Changing a nanobody against an Imm-5-like domain-containing protein

The surface that this nanobody covered was mostly helical, with tryptophans and other nonpolar side chains set among arginines, lysines and histidines. It belonged to our target, an Imm-5-like domain-containing protein from the Terrabacteria group. All the structures and binding effects here were computed, and none was measured.

The target sequence: MDLYFGELGAAFLETKKEDRTMDMNQFSLVKHDPEILKLLATTEHKAAAQWALDCLNRVLPVFEGKYPDEKIPMHAVQILKDWMNDKIPMWEARKYCWTVLKLARELEPQDKASCQIVRAASHCLATCHVPTHSEGTAMYAISAIQHLNREKSKADTIARMESERQWQMKRLLELREKSVSNAPVHP

The starting nanobody, numbered sequentially along the chain rather than by an antibody scheme: QVKLEESGGGLVQAGGSLRLSCAASERIFIRYDTAWFRQAPGAEREFVAVIDWYGGSTYYADSVKGRFTISRDNAKVTVYLQMNNLKREDTAVYFCAVFKDFADVDNEDKAKYWGQGTQVTVSS

The predicted pose of the binder on its target:
């Protein structure tokens, strides 16, 4: 059934396949993404950190709206920025990840979406040490979106998660391109 | 091939002490954060303690804080878990694991290696 009724039929089949694949991709989208990890292996460290910040900022406002007095995630963001600007060393910056993880564990039994946002923040800060933590930020941001949309249809939730992953990939490629263009003239 | 080997488990009365060891086979593991986890029968595995590789900072689950102490000996490439004032609820198989970064302890798939586990049984 490769041709449904000419070319319009083929487009219809592709749409139906994507809907079914999106159900299976929902489960894969909240797991480690091998293509992102492959890209990060050749991504400049501070570009990976900026990408983690950008991924986090897609969901962090939801947390801030719900818990306006809880500043731990914003403190983690500021510490990462301080490291990116050479104001503190990596080993000092990464210590705060424990405080962020502890908050996530406290939230887990009562607010899973906020828990995932806070886990994204912890991985965002951890990017100062290991660039592939930025993939953890991206993964937990998508997991947060999944939990935020649990009352909607499965198809709508998957579509939003897929759209967010597409945005994340586009943003990573943009930051990689900027990093190559701005690489120091230093062989 | 065994990368991490736990030892020191056994039977102990409540209020007693044990010291667990996690010995690594290669010196590269000095630069990894080492964590202890435990799994009671019928329960999910849970985090116990972690020591970072660089500064030796230590972090503990609330249930063991003040009773357990994690430490490392870089010359022996060994991490220890000193367990004092043991309680019946501490009965579990204890596992050590190494992570490139302790920020990943909530994602067990990120552990580079796991030990085989050592049984700790606390009797009343």
């Amino acid at each position: 059934m490769d041709l449904y009724f000419g070319e319009l039929g083929a487009a219809f089949l592709e749409t139906k396949k994507e809907d079914r694949t999106m159900d299976m991709n929902q489960f894969s989208l909240v797991k480690h993404d091998p293509e992102i990890l492959k890209l990060l292996a050749t991504t400049e460290h501070k570009a990976a950190a900026q990408w983690a910040l950008d991924c986090l900022n897609r969901v962090l406002p939801v947390f801030e709206g719900k818990y306006p007095d809880e500043k731990i995630p914003m403190h983690a963001v500021q510490i990462l920025k301080d490291w990116m600007n050479d104001k503190i060393p990596m080993w000092e910056a990464r210590k705060y990840c424990w405080t962020v993880l502890k908050l996530a564990r406290e939230l887990e039994p009562q607010d899973k979406a906020s828990c995932q946002i806070v886990r994204a923040a912890s991985h965002c800060l951890a990017t100062c040490h290991v660039p592939t933590h930025s993939e953890g930020t991206a993964m937990y941001a998508i997991s947060a979106i999944q939990h935020l949309n649990r009352e909607k249809s499965k198809a709508d939730t998957i579509a939003r998660m897929e759209s967010e992953r597409q945005w994340q990939m586009k943003r990573l490629l943009e930051l990689r391109e900027k990093s190559v263009s701005n690489a120091p003239v230093h062989p | 091939q065994v990368k991490l080997e736990e030892s020191g488990g056994g039977l102990v009365q409540a209020g007693g002490s044990l010291r667990l060891s996690c010995a690594a086979s290669e010196r590269i593991f000095i630069r990894y954060d080492t964590a202890w986890f435990r799994q009671a029968p019928g329960a999910e595995r849970e985090f116990v303690a972690v020591i970072d590789w660089y500064g030796g900072s230590t972090y503990y689950a609330d249930s063991v804080k003040g009773r357990f102490t994690i430490s490392r000996d870089n010359a022996k490439v060994t991490v220890y878990l000193q367990m004092n004032n043991l309680k019946r609820e501490d009965t579990a198989v204890y596992f050590c694991a190494v992570f490139k970064d302790f920020a990943d302890v909530d994602n067990e798939d990120k552990a580079k290696y796991w030990g085989q586990g050592t049984q700790v049984t606390v009797s009343s």

At the start, the binder's D33, D52 and D101, one from each CDR loop, formed salt bridges with target R94, while its F47, Y59 and F102 lay against target W98. Each mutant was made from the best design so far, which I will call the parent.

We begin with Y54F/D106Y/D109N. In CDR2, Y54 had rested on target W91. In CDR3, D106 had formed salt bridges with target R105 and R119, and D109 had no regular partner. Introduced into the binder, these changes lowered the predicted affinity. The mutant could not be placed reliably on the target. Losing the charge between two arginines was a plausible cause, though it was not tested alone.

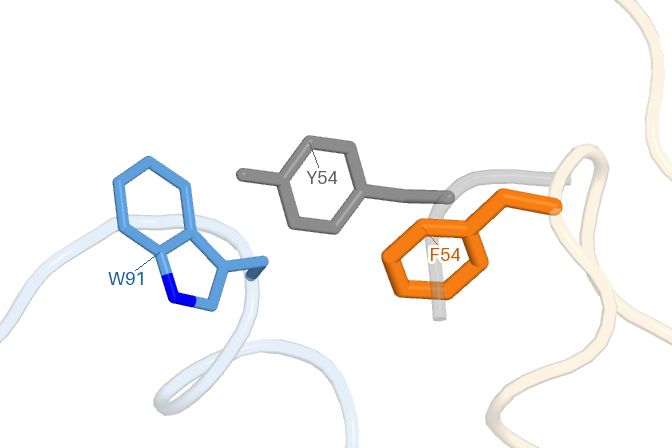
Y54F beside target W91, with the old side chain in gray, the new one in orange and the target in blue. In every panel, a dashed line is a polar contact in that particular model; some don't hold up in repeat predictions, and the text doesn't count them.

Next came D33K/K100N. D33, in CDR1, had paired with target R94, and K100, in CDR3, had leaned on target V130. The prediction marked this pair as affinity-reducing. No clear binding mode emerged, perhaps because a lysine at position 33 would repel the arginine that aspartate had attracted.

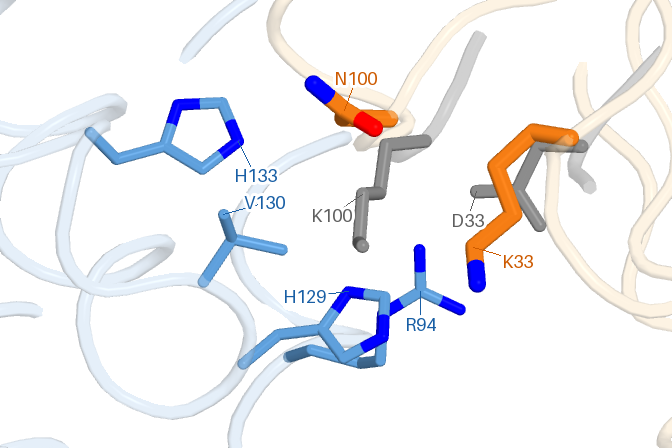
D33K and K100N with target R94, H129, V130 and H133.

F102A removed a CDR3 ring that had lain against target R94, C97 and W98. All told, this mutant was expected to bind more weakly. Its position on the target became uncertain, presumably because a methyl group could not fill the space left by the ring.

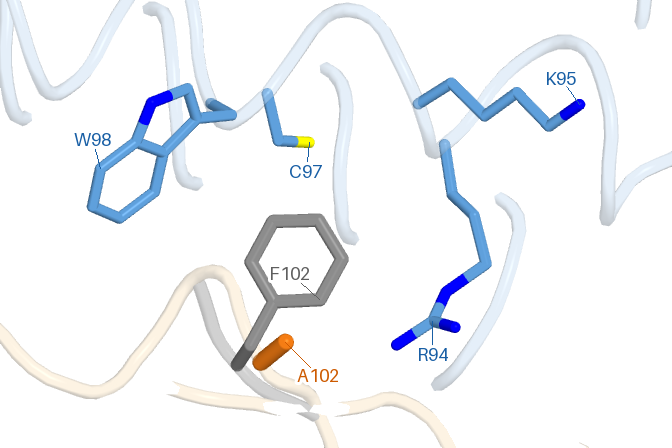
F102A with target R94, C97 and W98.

W53S replaced a CDR2 tryptophan that had only grazed target H129. Once it was made, the modelled interaction was strengthened, and this mutant became the parent. The serine merely brushed target R94, but its neighbour Y54 now reached target M90. The bulky ring may have kept the loop from settling.

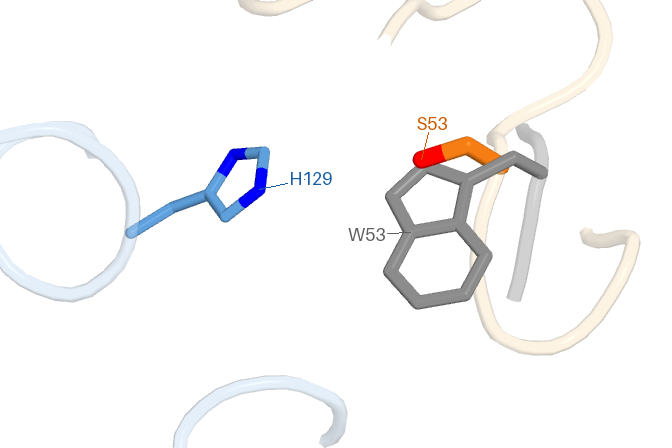
W53S near target H129.

D101N altered the CDR3 aspartate that had paired with target R94, hydrogen-bonded to H129 and touched H133. The computed verdict was much weaker binding than the parent's. No dependable complex was found. Asparagine has nearly the shape of aspartate, so the negative charge was probably what mattered.

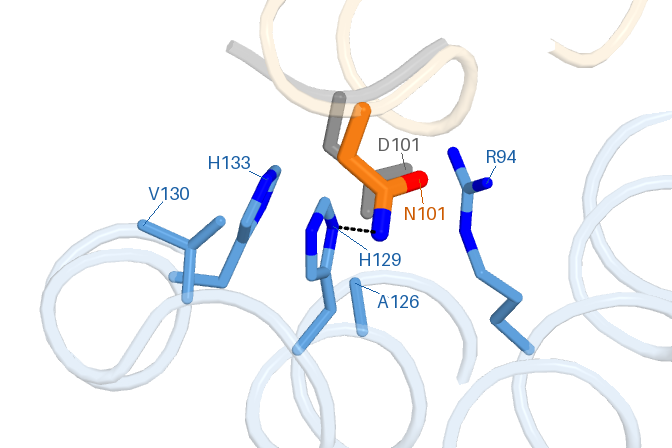
D101N among target R94, H129 and H133.

In Y54H/D101R/D104R, the old tyrosine had covered target M90 and W91, D101 had held target R94, and D104 had hydrogen-bonded to target H123. Put into the binder, the three changes severely compromised the predicted affinity. The mutant had no convincing placement, and two new arginines facing a basic surface were the likely trouble.

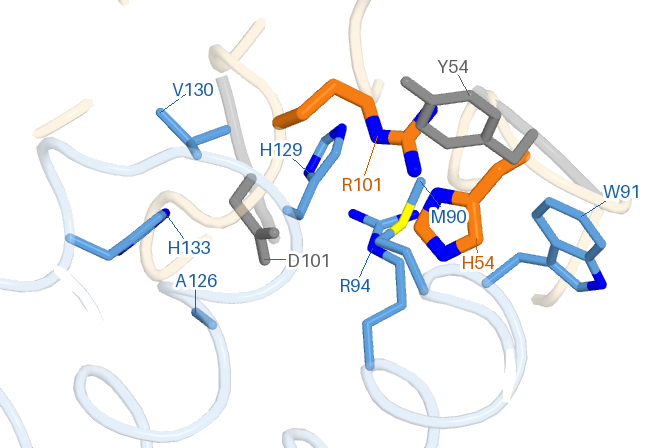
Y54H and D101R with target M90, W91, R94 and H129.

Y59I/D104T/K110T changed a CDR2 tyrosine lying on target W98, along with two CDR3 residues that had hydrogen-bonded to target H123 and H32, respectively. The set was predicted to be strongly affinity-reducing. The binding geometry was left unresolved, and with three contacts disturbed together, I could not single one out.

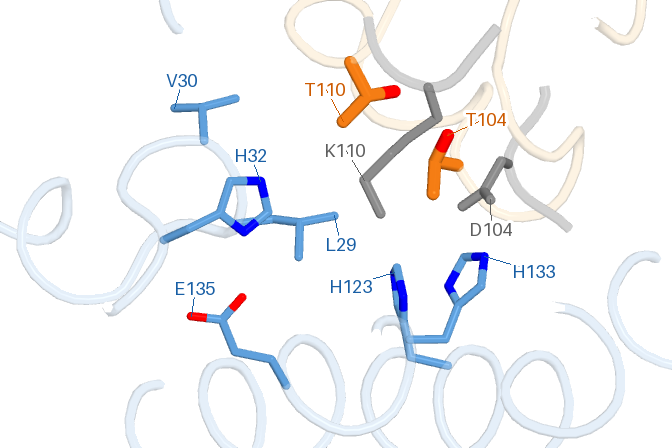
D104T and K110T with target H32, H123, H133 and E135.

D104E/D106N lengthened the partner of target H123 and neutralized the aspartate that had sat by target L101, bridging R105 and R119. Overall, the mutant was computed to bind far more weakly. It gave no trustworthy arrangement. I suspected the missing charge at 106, although the longer glutamate might also have fitted poorly.

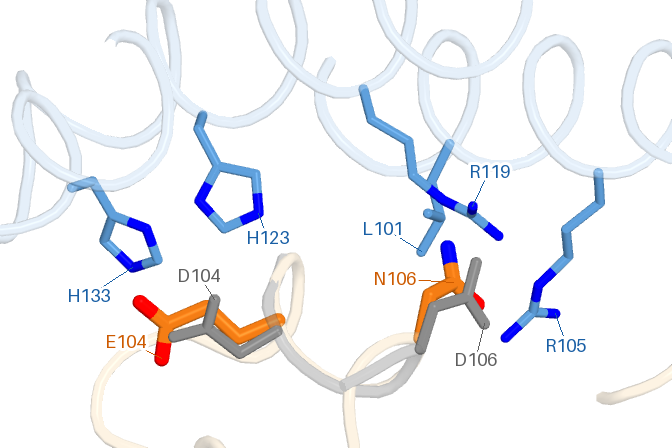
D104E and D106N with target R105, R119 and H123.

A103V/V105I enlarged two CDR3 residues. A103 had skimmed target L101, S122, H123, A126 and H133, while V105 had skimmed target W98, L101 and R105. With these changes made, the predicted interaction was greatly strengthened, and both were carried forward. V103 now sat snugly against target S122, H123, A126 and H133, and I105 against target W98 and L101. A little extra hydrocarbon apparently filled loose space, though the share of each change was unknown.

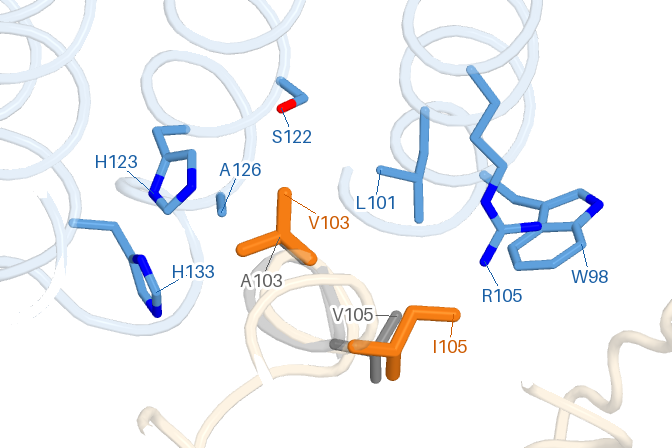
A103V and V105I with target W98, L101, S122, H123, A126 and H133.

K100P/V103A/I105V reversed those two changes and put proline in place of a lysine that had lightly touched target H129 and V130. The predicted call was binding far below the parent's. The binder shifted, positions 103 and 105 loosened again, and P100 only grazed target H129. Binder D52 also lost its salt bridge to target R94. This supported the value of the larger side chains, but proline may have distorted the loop too.

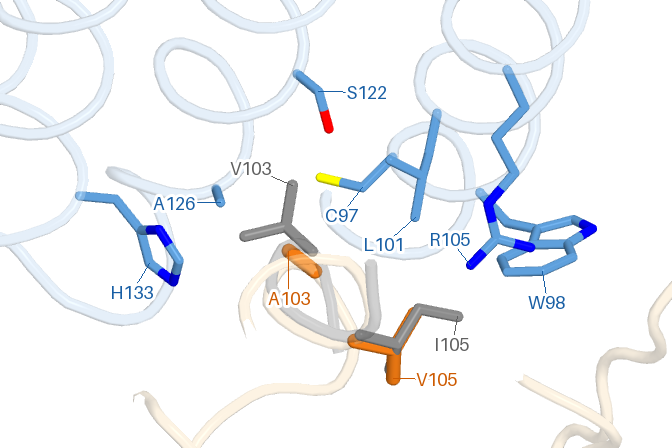
V103A and I105V with target W98, L101, S122, A126 and H133.

I30S/T34V/S53G involved two CDR1 residues without lasting target contacts and a serine at the fringe of target R94 and H129. Introduced together, they improved the predicted affinity and gave us a new parent. None of the three made a firm contact, yet binder Y54 gained packing against target R94 and a hydrogen bond to H129. Glycine may have let its neighbour adjust, although the CDR1 changes could also have contributed.

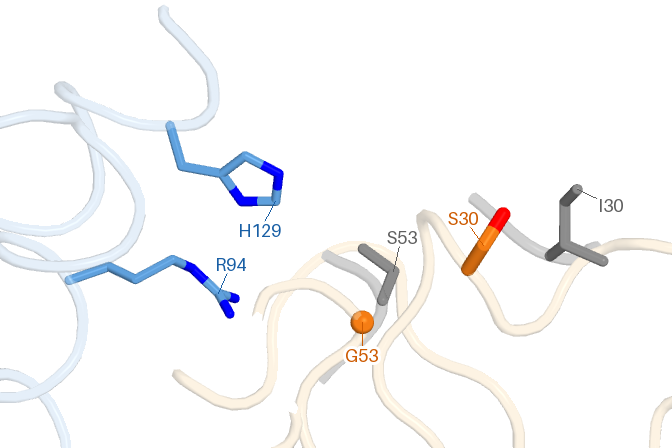
I30S and S53G with target R94 and H129.

Y59R/K110R placed arginines where tyrosine had met target W98 and lysine had hydrogen-bonded to target H32. The computation classed the pair as affinity-reducing. R59 still touched target W98 and hydrogen-bonded to the backbone of K95. R110 stayed against target H32 but traded the hydrogen bond for a salt bridge to E135, and binder D106 lost its packing on target R105. These mixed gains and losses did not clearly explain the result.

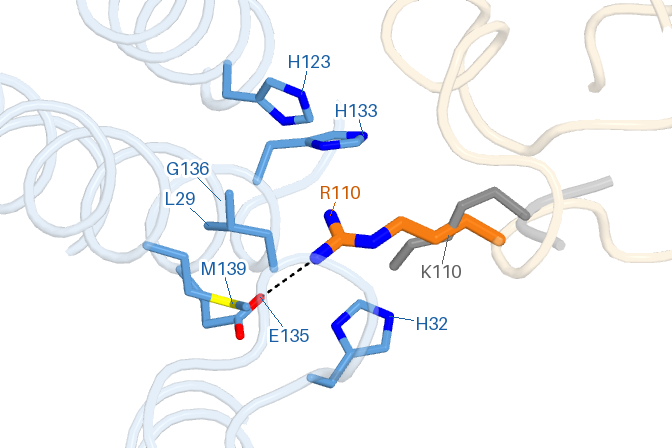
K110R with target H32 and E135.

V103S/D109E changed the valine nestled against target S122, H123, A126 and H133, plus an aspartate with no steady partner. On balance, this mutant was expected to bind less strongly. Serine made only glancing contacts, E109 found no partner, and binder Y54 and D106 lost packing on target R94 and R105, respectively. The small, polar side chain at 103 seemed the likelier cause.

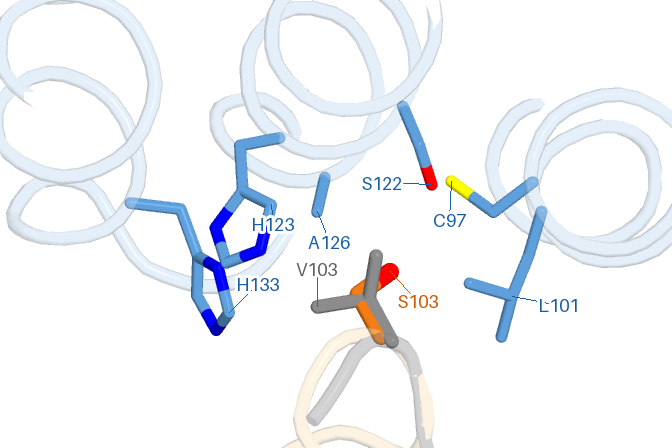
V103S with target S122, H123, A126 and H133.

I105G/D106E removed the side chain lying on target W98 and L101 and extended the acid between target R105 and R119. Once these changes were made, the modelled interaction was badly undermined. The binder sat differently, with G105 making no stable contact and E106 offering only a backbone hydrogen bond to target R105. Keeping the charge was not enough here, perhaps because the loop had lost a nonpolar anchor or the acid was too long.

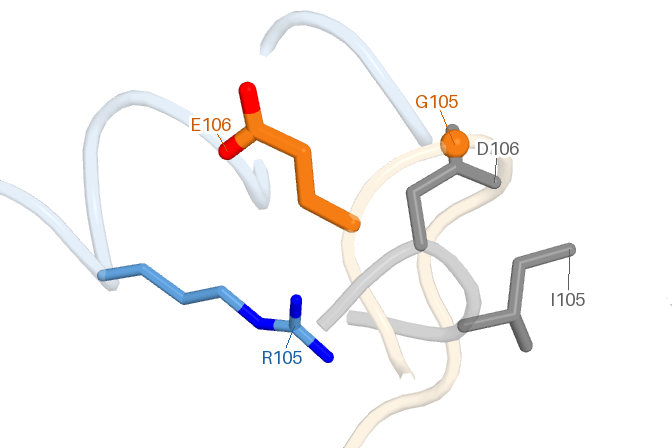
I105G and D106E with target R105.

In S57D/Y59W/D101Q, the CDR2 serine had barely reached target K95, Y59 had rested on target W98, and D101 had engaged target R94, H129 and H133. The computed verdict was a large loss of binding relative to the parent. D57 gained a salt bridge to target K95, and W59 stayed on W98. Q101, however, held target R94 by just a hydrogen bond and no longer bonded to H129. As with D101N, the lost charge probably dominated, and a new salt bridge elsewhere did not make up for it.

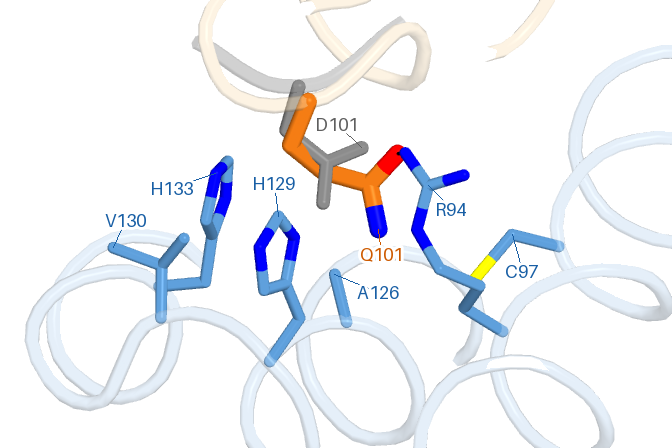
D101Q with target R94, A126, H129 and H133.

Y54S/D106R replaced the ring spanning target M90, W91, R94 and H129, and the acid paired with target R105 and R119. In the binder, these changes sharply reduced the predicted affinity. No reliable complex was obtained. Both the missing ring and an arginine facing two other arginines could have been responsible.

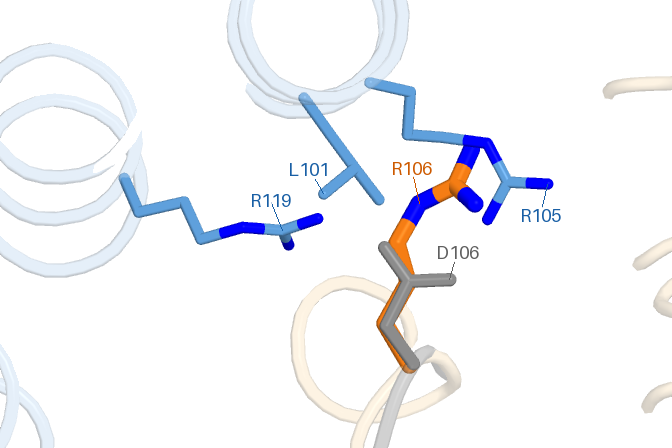
D106R with target L101, R105 and R119.

G53I/F102H/D109G changed the glycine just touching target R94, the ring on target R94, C97 and W98, and the unpartnered D109. This set was predicted to be heavily affinity-reducing. H102 kept only target W98, positions 53 and 109 held no stable contacts, and binder V103 lost its packing on target H133. The result fitted the earlier hints that 102 suited a large nonpolar ring and 53 a small residue.

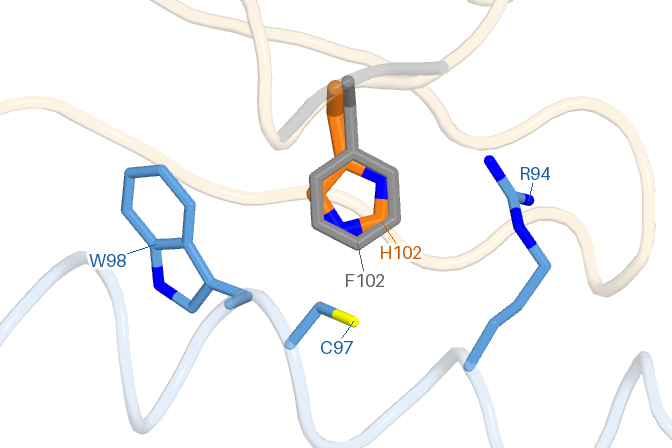
F102H with target R94, C97 and W98.

Y54H/K100P altered the tyrosine on target M90, W91, R94 and H129, and the lysine on target V130. With both made, the modelled interaction was weakened. H54 kept the hydrogen bond to target H129 but lost the packing, and P100 scarcely reached H129. Binder D101 gained a hydrogen bond to target H133, while binder K110 lost its packing on target H32. The smaller ring, the proline or both may have been to blame.

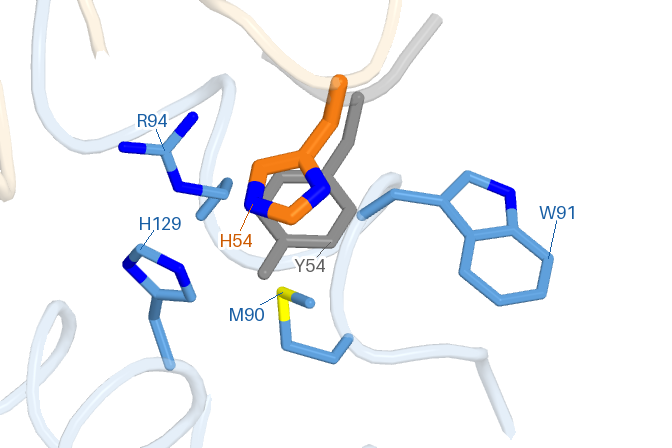
Y54H with target M90, W91, R94 and H129.

The best design therefore carried I30S/T34V/W53G/A103V/V105I. It had a confidently modelled interface and was predicted to bind far better than the starting nanobody.

Its sequence: QVKLEESGGGLVQAGGSLRLSCAASERIFSRYDVAWFRQAPGAEREFVAVIDGYGGSTYYADSVKGRFTISRDNAKVTVYLQMNNLKREDTAVYFCAVFKDFVDIDNEDKAKYWGQGTQVTVSS

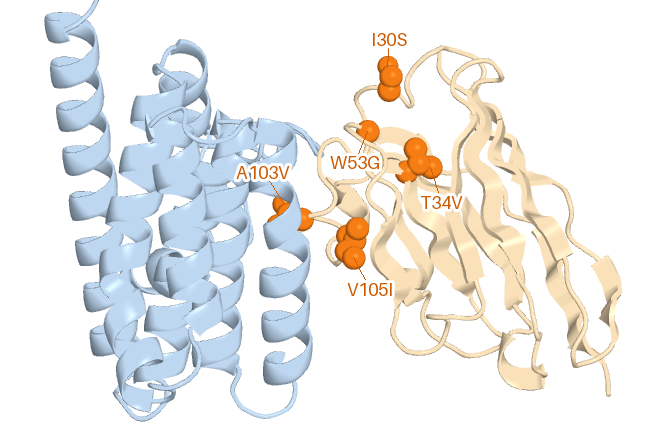
The whole final complex, with the target in pale blue, the binder in pale orange and the side chains that differ from the start as orange spheres.

So what did this target want? The predictions favored acids facing its arginines, with binder D33, D52 and D101 around target R94 and binder D106 between target R105 and R119. The evidence was cleanest for D101. They favored aromatic rings at binder F102 and Y59 against target W98, and at Y54 across target M90, W91, R94 and H129, although only F102 was tested alone. They also favored branched nonpolar side chains that filled the available space, valine at binder position 103 and isoleucine at 105, along with a small residue at 53. The things to avoid were neutralizing or reversing those acids, shrinking the packed side chains, and possibly placing proline at binder position 100.